Mutating an antibody Fv against a GspE N-terminal domain

The target is the type II secretion system protein GspE N-terminal domain-containing protein from Spirochaetota.

Target sequence: MKKIGELFIENKVLTQKELDSALKIQKSLDVKRPLGEILVDLGLITYDKLINYIDIQLKALEESIR

Starting antibody, with each chain numbered sequentially: VH: QVQLVQSGAEVKKPGSSVKVSCEASGVTRDIYRDSWVRQAPGQGLEWMGGIAPEFGKANYAQKFQGRVTITADGLTSTVYMELSRLRSEDTAVYFCARLTLNIKTFRLKSAIWGQGTMVTVSA VL: DIQMTQSPSSLSASVGDRVTITCRASQSVKEKLNWYQQKPGKAPSLLIFSASSLYSGVPSRFSGSGSGTDFTLTISSLQPEDFATYYCQQILNMPYTFGQGTKVEIK

Predicted complex (target, then binder):
């Protein structure tokens, strides 16, 4: 299953620089948070876009399982 | 103590453009979420769009898509909103607002608004 | 777009009254709901964030509750400086829409 950050890069939703910055922030947090939530809170993606890409991941997983 | 200072009032003709500036003082190493919000006389608040100034990444309400551009200049700590093809219903006070989040906790640290910029569009 | 509907649109109240303002979202906004106060000729100021968290410097007579679609701002004992217009705003999904406002007037 592709990571959500990889999907965002492939679909030009994020630049690599934006993704790298968000990942650096994620690692520095006092409490672990999912990357998607961080991206929304940073204003780099919309919540609708996050949900749409989570659905893409879930659909791909469902197809691989049969 | 924390300030967002906006550029002065403007009188514009229909069809023209306006560019409003919003300068922040006291830059820190926090996460900023900036918005532009307008208010027509006697009306409520309307979110136009926002920017993550650290990244220069802007998003717009669909109503304003294609007419509004929001940009940031990190060197001057200034955010700009430009609205094109002005019409009389664009007459409003335009506010900038900044939410500041602690970079380590993402807890809200401050919420400040600029003083507002009156834009009057009349023939 | 997520529609935010405030109730009532206006109200008249006396100093000392308990005031309740509601805000309903057209779909869940989780706890991503802010409340603002605006006095005439001034910029809005934040009162409540994350539905129920009191912003620094805001008097404790202000409180917020709710999650999902139904939210309430309460002023436990109205003071002279509380006569203003109040707005809710969802900040879950762009555009970050506001309610239409509730004007609190002196009776």
């Amino acid at each position: 299953m592709k990571k959500i950050g990889e999907l965002f890069i492939e679909n030009k939703v994020l630049t690599q620089k934006e993704l790298d910055s968000a990942l650096k922030i994620q690692k520095s947090l006092d409490v672990k948070r999912p990357l998607g939530e961080i991206l929304v809170d940073l204003g780099l993606i919309t919540y609708d876009k996050l949900i749409n890409y989570i659905d893409i991941q879930l659909k791909a997983l469902e197809e691989s399982i049969r | 103590q924390v300030q967002l200072v906006q550029s002065g009032a403007e009188v514009k003709k229909p069809g023209s453009s306006v560019k409003v500036s919003c300068e922040a003082s006291g830059v820190t190493r926090d996460i900023y979420r900036d918005s532009w919000v307008r208010q027509a006389p006697g009306q409520g608040l309307e979110w136009m769009g926002g920017i993550a100034p650290e990244f220069g990444k802007a998003n717009y309400a669909q109503k304003f898509q294609g007419r509004v551009t929001i940009t940031a200049d990190g060197l001057t700590s200034t955010v700009y909103m430009e609205l094109s093809r002005l019409r009389s219903e664009d007459t409003a006070v335009y506010f900038c607002a900044r939410l500041t989040l602690n970079i380590k906790t993402f807890r809200l640290k401050s919420a400040i608004w600029g003083q507002g910029t009156m834009v009057t569009v009349s023939a | 777009d997520i529609q935010m509907t405030q109730s009532p649109s206006s109200l008249s109240a006396s100093v000392g009254d308990r005031v309740t303002i509601t805000c309903r979202a057209s779909q869940s906004v989780k706890e991503k709901l802010n409340w603002y106060q605006q006095k005439p000729g001034k910029a809005p100021s934040l009162l409540i964030f994350s539905a129920s968290s009191l912003y620094s410097g805001v008097p404790s007579r202000f409180s917020g509750s709710g999650s999902g679609t139904d939210f309430t701002l309460t002023i436990s004992s109205l003071q002279p400086e509380d006569f203003a217009t109040y707005y809710c705003q969802q900040i879950l999904n762009m555009p970050y829409t506001f309610g239409q406002g509730t004007k609190v007037e002196i009776k």

Every structure and outcome here is a model prediction rather than an experimental result.

The first design combines heavy-chain R33N and K57H with light-chain K30F, and is predicted to perform worse against the target than the starting antibody. In CDR-H1, Asn33 hydrogen-bonds to the backbone of target Asp41 and Leu42 but lacks the arginine's bond to Val40. In CDR-H2, His57 gives up the lysine's backbone bonds to target Val13 and Leu44, and its salt bridge with Glu18 becomes a hydrogen bond. Light-chain position 30 only grazes target Tyr47 either way. The heavy-chain losses are the likely cause, and the starting antibody remains the current lead.

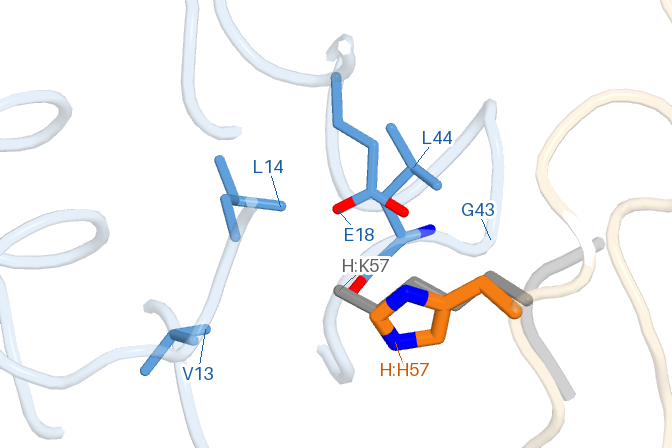
Heavy-chain K57H near target Val13, Glu18 and Leu44, with the old side chain gray, the new one orange and target residues blue. Only one of the repeated predictions is pictured each time, with dashes for its possible hydrogen bonds; the description keeps to bonds found in a majority of the models.

Heavy-chain N59F is predicted to stabilize the complex. Asn59, in CDR-H2, only brushes target Gly43 and Thr46, whereas the phenylalanine lies against Leu44, Ile45 and Thr46. A broad ring probably covers this largely nonpolar loop better than a small amide can. This design becomes the current lead.

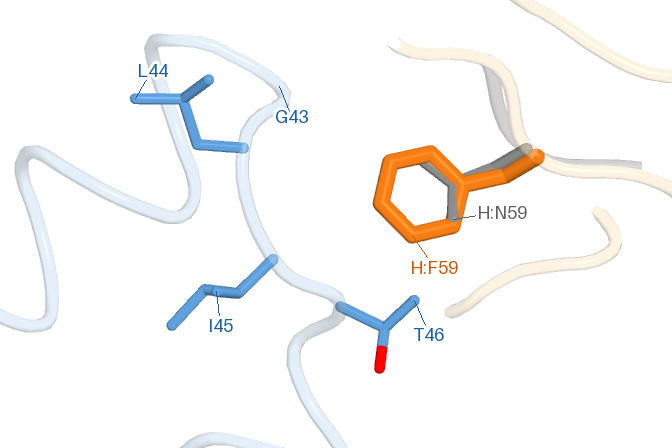
Heavy-chain N59F beside target Gly43, Leu44, Ile45 and Thr46.

Heavy-chain F106L with light-chain M94Q gives a better predicted binder. In CDR-H3, Phe106 contacts target Ile25, Leu29, Asp41 and Leu42, while leucine settles against Leu29 and Ile38. Nearby, heavy-chain Lys104 gains a backbone-to-backbone hydrogen bond with target Asp30, suggesting that the smaller residue lets the loop sit better. Light-chain Gln94 touches target Thr46 more lightly than methionine does. The contributions cannot be separated here, and both mutations enter the current lead.

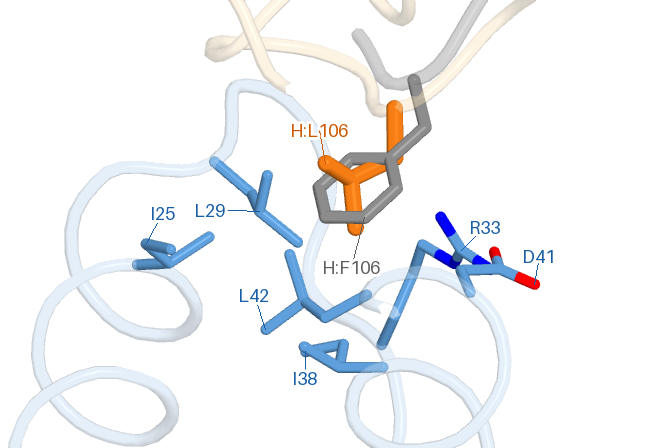
Heavy-chain F106L among target Ile25, Leu29, Ile38, Asp41 and Leu42.

The heavy-chain R33T form is predicted to perform worse than the current lead. The arginine hydrogen-bonds to the backbone of target Val40 and Asp41 and rests on Leu42 and Gly43; the short threonine scarcely reaches Leu42. Neighboring residues pick up some packing, apparently too little to compensate in this setting, and the mutation is dropped.

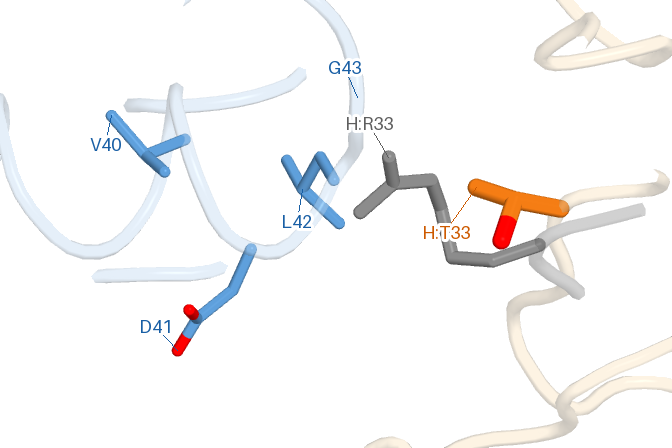
Heavy-chain R33T facing target Val40, Asp41, Leu42 and Gly43.

Heavy-chain I31N and L101F with light-chain E31I are predicted to destabilize the complex. Heavy-chain Asn31 lies against target Leu42 just as isoleucine does, and light-chain position 31 has no lasting contact in either form. In CDR-H3, Phe101 loses the leucine's slight contact with target Asp41, and heavy-chain Ala52 leaves target Gly43. These small shifts identify no clear cause, and the current lead stands.

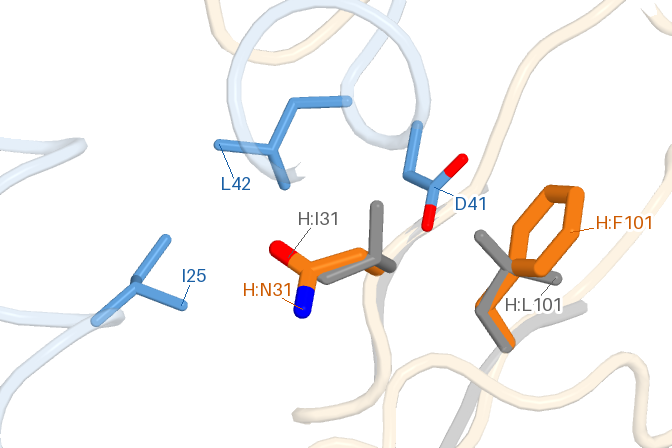
Heavy-chain I31N and L101F near target Ile25, Asp41 and Leu42.

Heavy-chain I103V is probably a neutral change for predicted binding. Both side chains only skim target Ile25 and Leu29, so removing a methyl group from this CDR-H3 residue appears to cost little. The current lead keeps isoleucine.

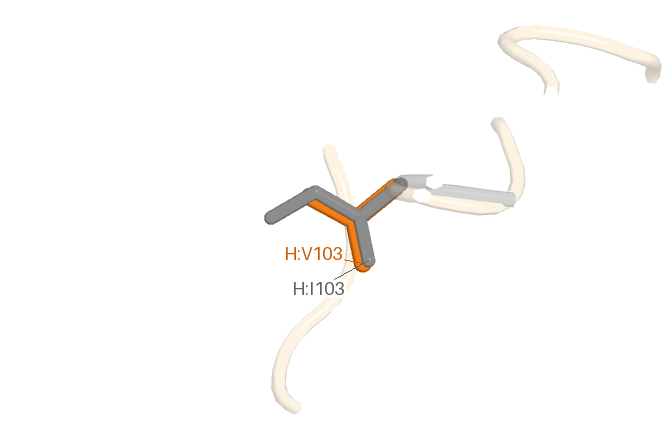
Heavy-chain I103V, with no target residue close enough to be drawn.

The design carrying heavy-chain F55V and light-chain K30V is predicted to perform far worse than the current lead. In CDR-H2, Phe55 spans target Ser21 and Leu44, whereas valine contacts Glu18 instead. Heavy-chain Arg33 also loses its bond to target Val40. Since light-chain Lys30 has only a faint contact with target Tyr47 to lose, removal of the ring is the likelier cause. Neither mutation is kept.

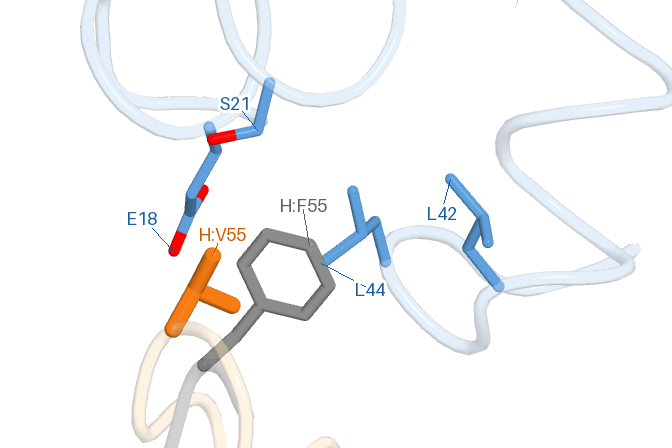
Heavy-chain F55V near target Glu18, Ser21 and Leu44.

Heavy-chain L101F alone is predicted to destabilize the complex. The ring finds no steady partner in place of the leucine's light contact with target Asp41, and heavy-chain Arg33 stops packing against target Leu42. The added bulk may disturb its surroundings, which could also account for the earlier result with this mutation. Leucine stays.

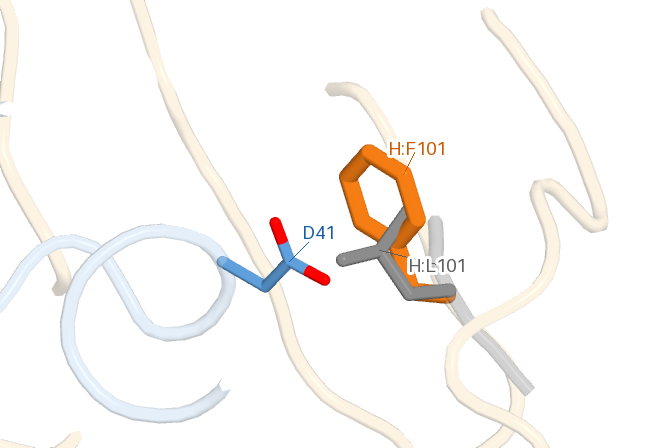
Heavy-chain L101F near target Asp41.

Heavy-chain F59R with light-chain K30Y is probably neutral for predicted binding. Arg59 preserves the packing against target Ile45 and Thr46 and hydrogen-bonds to the backbone of Gly43 and Leu44, but heavy-chain Lys57 loses its own bond to Leu44. Light-chain Tyr30, like lysine, only grazes target Tyr47. Gains and losses seem to cancel, and the current lead is unchanged.

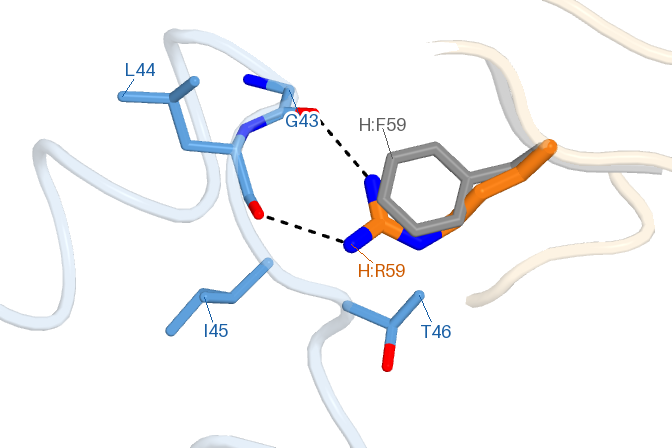
Heavy-chain F59R beside target Gly43, Leu44, Ile45 and Thr46.

The heavy-chain L106F form, which restores the original residue, is predicted to perform worse than the current lead. Phenylalanine adds target Ile25, Asp41 and Leu42 to the leucine's contacts with Leu29 and Ile38, yet the backbone bond between heavy-chain Lys104 and target Asp30 disappears. This isolates a benefit of Leu106, which is retained, and suggests that the fit of the loop matters more than wider side-chain contact.

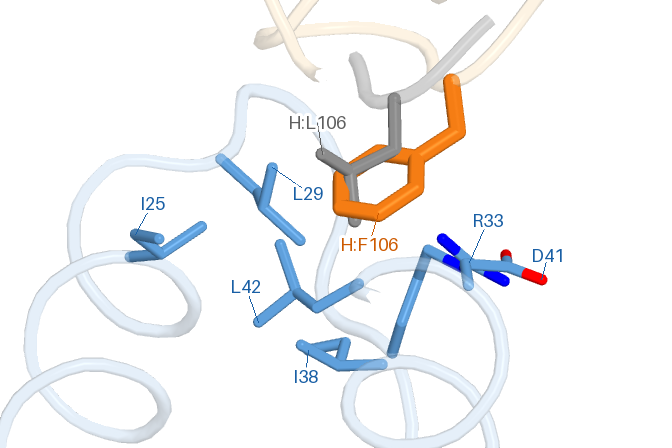
Heavy-chain L106F among target Ile25, Leu29, Ile38, Asp41 and Leu42.

Heavy-chain R33V and K57G are predicted to destabilize the complex severely, leaving no reliable binding arrangement. The original residues hydrogen-bond to the target backbone at Val13, Val40, Asp41 and Leu44, and Lys57 also pairs with target Glu18. Valine and glycine have no side-chain groups able to do this, which plausibly explains the result. Both mutations are discarded.

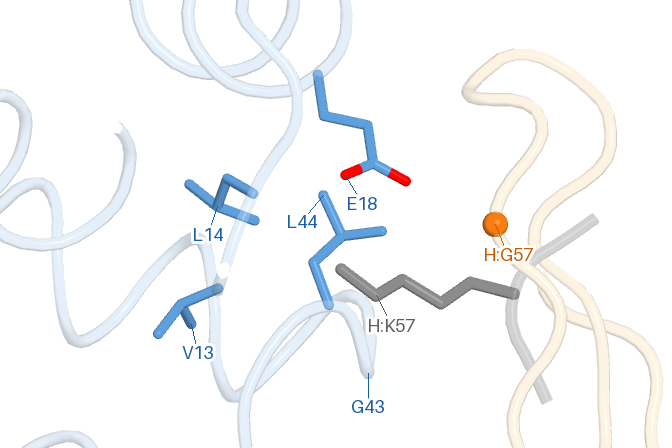
Heavy-chain K57G near target Val13, Glu18 and Leu44.

Heavy-chain I31N, R33T and A111V together give a better predicted binder. Asn31 maintains contact with target Leu42, Thr33 gives up the arginine's backbone bonds, and position 111 in CDR-H3 has no steady target contact before or after. Elsewhere in the heavy chain, Phe55 gains packing against target Glu18, Leu101 against Asp41 and Lys104 against Asp30. Because R33T alone is unfavorable, the gain seems to depend on its companions, perhaps through a resettling of the loops, though the contacts do not show how. All three mutations enter the current lead.

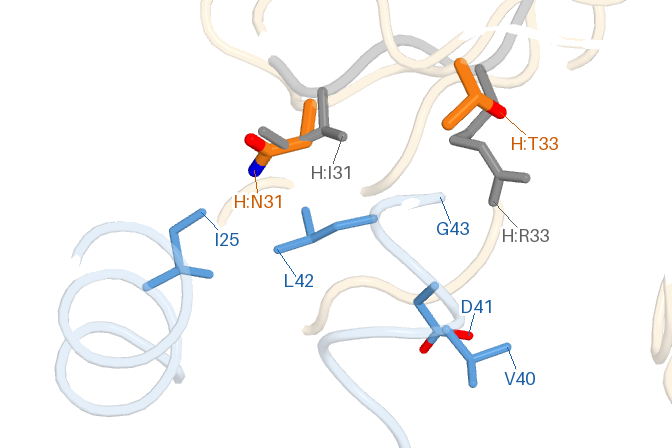
Heavy-chain R33T and I31N near target Val40, Asp41, Leu42 and Gly43.

On this background, the heavy-chain L101F form is predicted to perform on a par with the current lead. Leucine's packing against target Asp41 gives way to glancing contacts with Asp41 and Leu42. Heavy-chain Phe55 gains target Ala22 and Ile25, while heavy-chain Lys57 loses its backbone bonds to target Val13 and Leu44. The ring may be easier to accommodate now that heavy-chain position 33 is small, but it offers no advantage and is not kept.

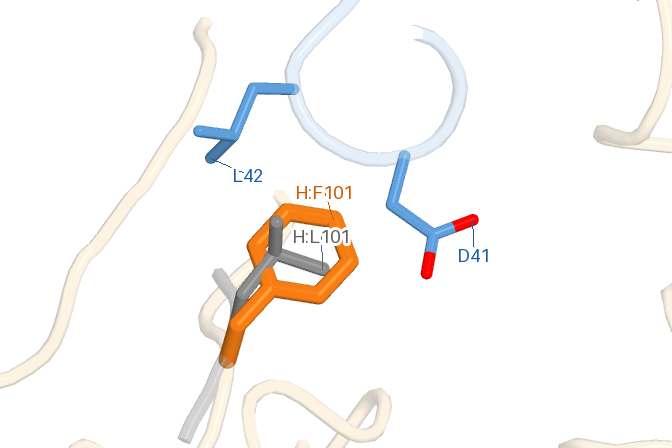
Heavy-chain L101F near target Asp41 and Leu42.

Heavy-chain K104F with light-chain K32I and L92Q is predicted to destabilize the complex greatly, and no dependable binding arrangement emerges. In the current lead, heavy-chain Lys104 lies against target Asp30, light-chain Lys32 in CDR-L1 forms a salt bridge with target Asp41, and light-chain Leu92 in CDR-L3 rests on target Tyr47. Removing positive charges beside acidic residues while making a nonpolar contact polar is plausibly too much at once. None of the mutations is retained.

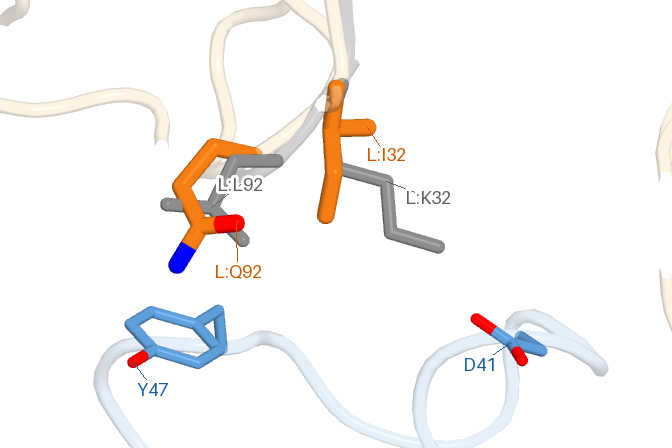
Light-chain L92Q and K32I near target Asp41 and Tyr47, with the variant laid onto the earlier design's pose.

Heavy-chain L101R and L106V with light-chain K30S give a worse predicted binder. Arg101 adds a salt bridge and a backbone hydrogen bond with target Asp41. However, Val106 keeps only target Leu29 and Leu42, losing the Ile25 and Ile38 contacts that leucine makes in the current lead, and light-chain Ser30 lacks the hydrogen bond that lysine now makes to target Tyr47. These losses may outweigh the new charge pair, and the design is set aside.

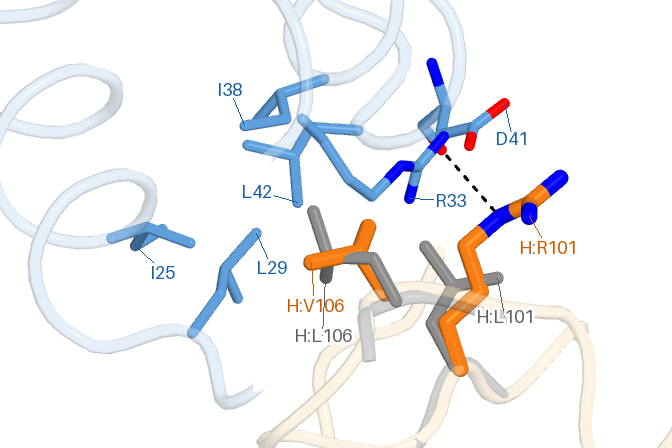
Heavy-chain L106V and L101R among target Ile25, Leu29, Ile38, Asp41 and Leu42.

The design with heavy-chain F59D and K104N and light-chain K30W is predicted to perform worse than the current lead. Asp59 trades the ring's packing on target Leu44, Ile45 and Thr46 for faint contacts much like those of the original asparagine. Light-chain Trp30 loses the hydrogen bond to target Tyr47. Heavy-chain Asn104 preserves both packing and the backbone bond with target Asp30, so suspicion falls mainly on the other two mutations. The current lead stands.

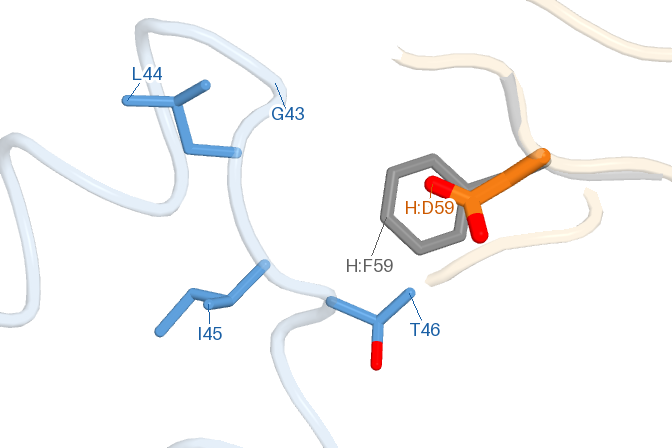
Heavy-chain F59D beside target Gly43, Leu44, Ile45 and Thr46.

Heavy-chain L101D and L106P are predicted to destabilize the complex strongly. Asp101 places a negative charge beside target Asp41, where leucine packs, and Pro106 loses the leucine's whole hydrophobic patch. Heavy-chain Lys104 and Thr105 also lose their backbone bonds to target Asp30 and Arg33, although heavy-chain Ile103 picks up contacts with target Arg33, Asp41 and Leu42. Charge repulsion and proline's restricted backbone probably displace CDR-H3, and neither mutation is kept.

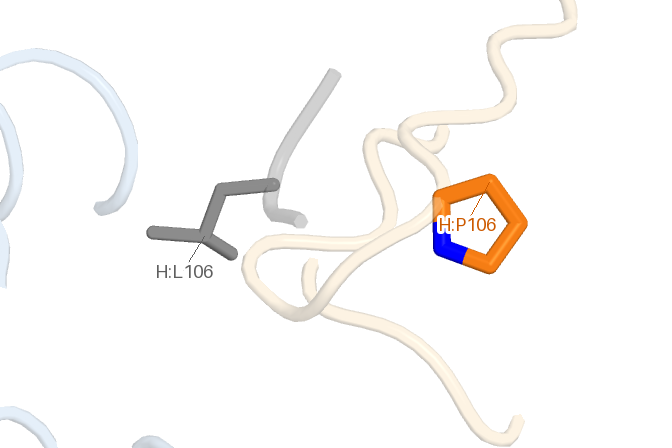
Heavy-chain L106P, with the old binder laid onto the new pose and no target residue close enough to be drawn.

The best design overall carries heavy-chain I31N, R33T, N59F, F106L and A111V with light-chain M94Q. It is predicted to bind far better than the starting antibody, with a confidently modelled interface.

Final sequence: VH: QVQLVQSGAEVKKPGSSVKVSCEASGVTRDNYTDSWVRQAPGQGLEWMGGIAPEFGKAFYAQKFQGRVTITADGLTSTVYMELSRLRSEDTAVYFCARLTLNIKTLRLKSVIWGQGTMVTVSA VL: DIQMTQSPSSLSASVGDRVTITCRASQSVKEKLNWYQQKPGKAPSLLIFSASSLYSGVPSRFSGSGSGTDFTLTISSLQPEDFATYYCQQILNQPYTFGQGTKVEIK

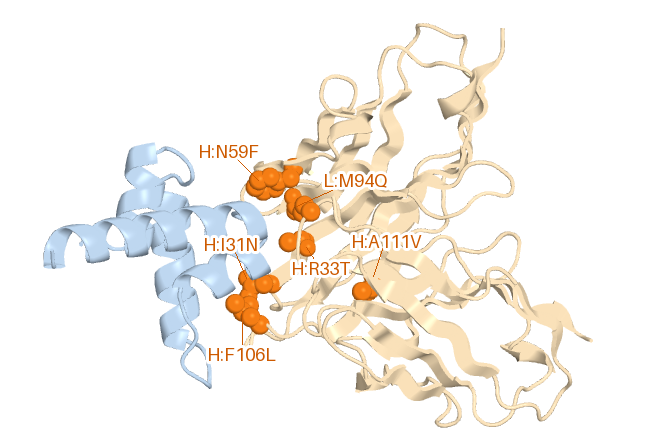
The whole final complex, with the target pale blue, the binder pale orange and side chains that differ from the start shown as orange spheres.

For this target, the predictions favor large side chains in CDR-H2 around target Leu44. Heavy-chain Phe55 spans target Glu18, Ser21 and Leu44, while heavy-chain Lys57 supplies a charge for Glu18 and hydrogen bonds for the nearby backbone. Heavy-chain position 59 needs enough reach to cover target Ile45 and Thr46: phenylalanine is favored, and arginine appears tolerable.

In CDR-H3, the predictions favor leucine at heavy-chain position 106, against target Ile25, Leu29, Ile38 and Leu42, with the backbone bonds of heavy-chain residues 104 and 105 intact. Leucine also suits heavy-chain position 101. In the light chain, the favored arrangement pairs Lys32 with target Asp41, gathers Lys30, Leu92 and Asn93 around target Tyr47, and bonds Asn93 to target Asp48, although these residues are not tested singly.

The predictions argue against phenylalanine at heavy-chain position 106 and against shortening heavy-chain Arg33 on its own. With less certainty, because the mutations come in groups, they also disfavor small residues at heavy-chain positions 55 and 57, aspartate at 59 or 101, and valine or proline at 106.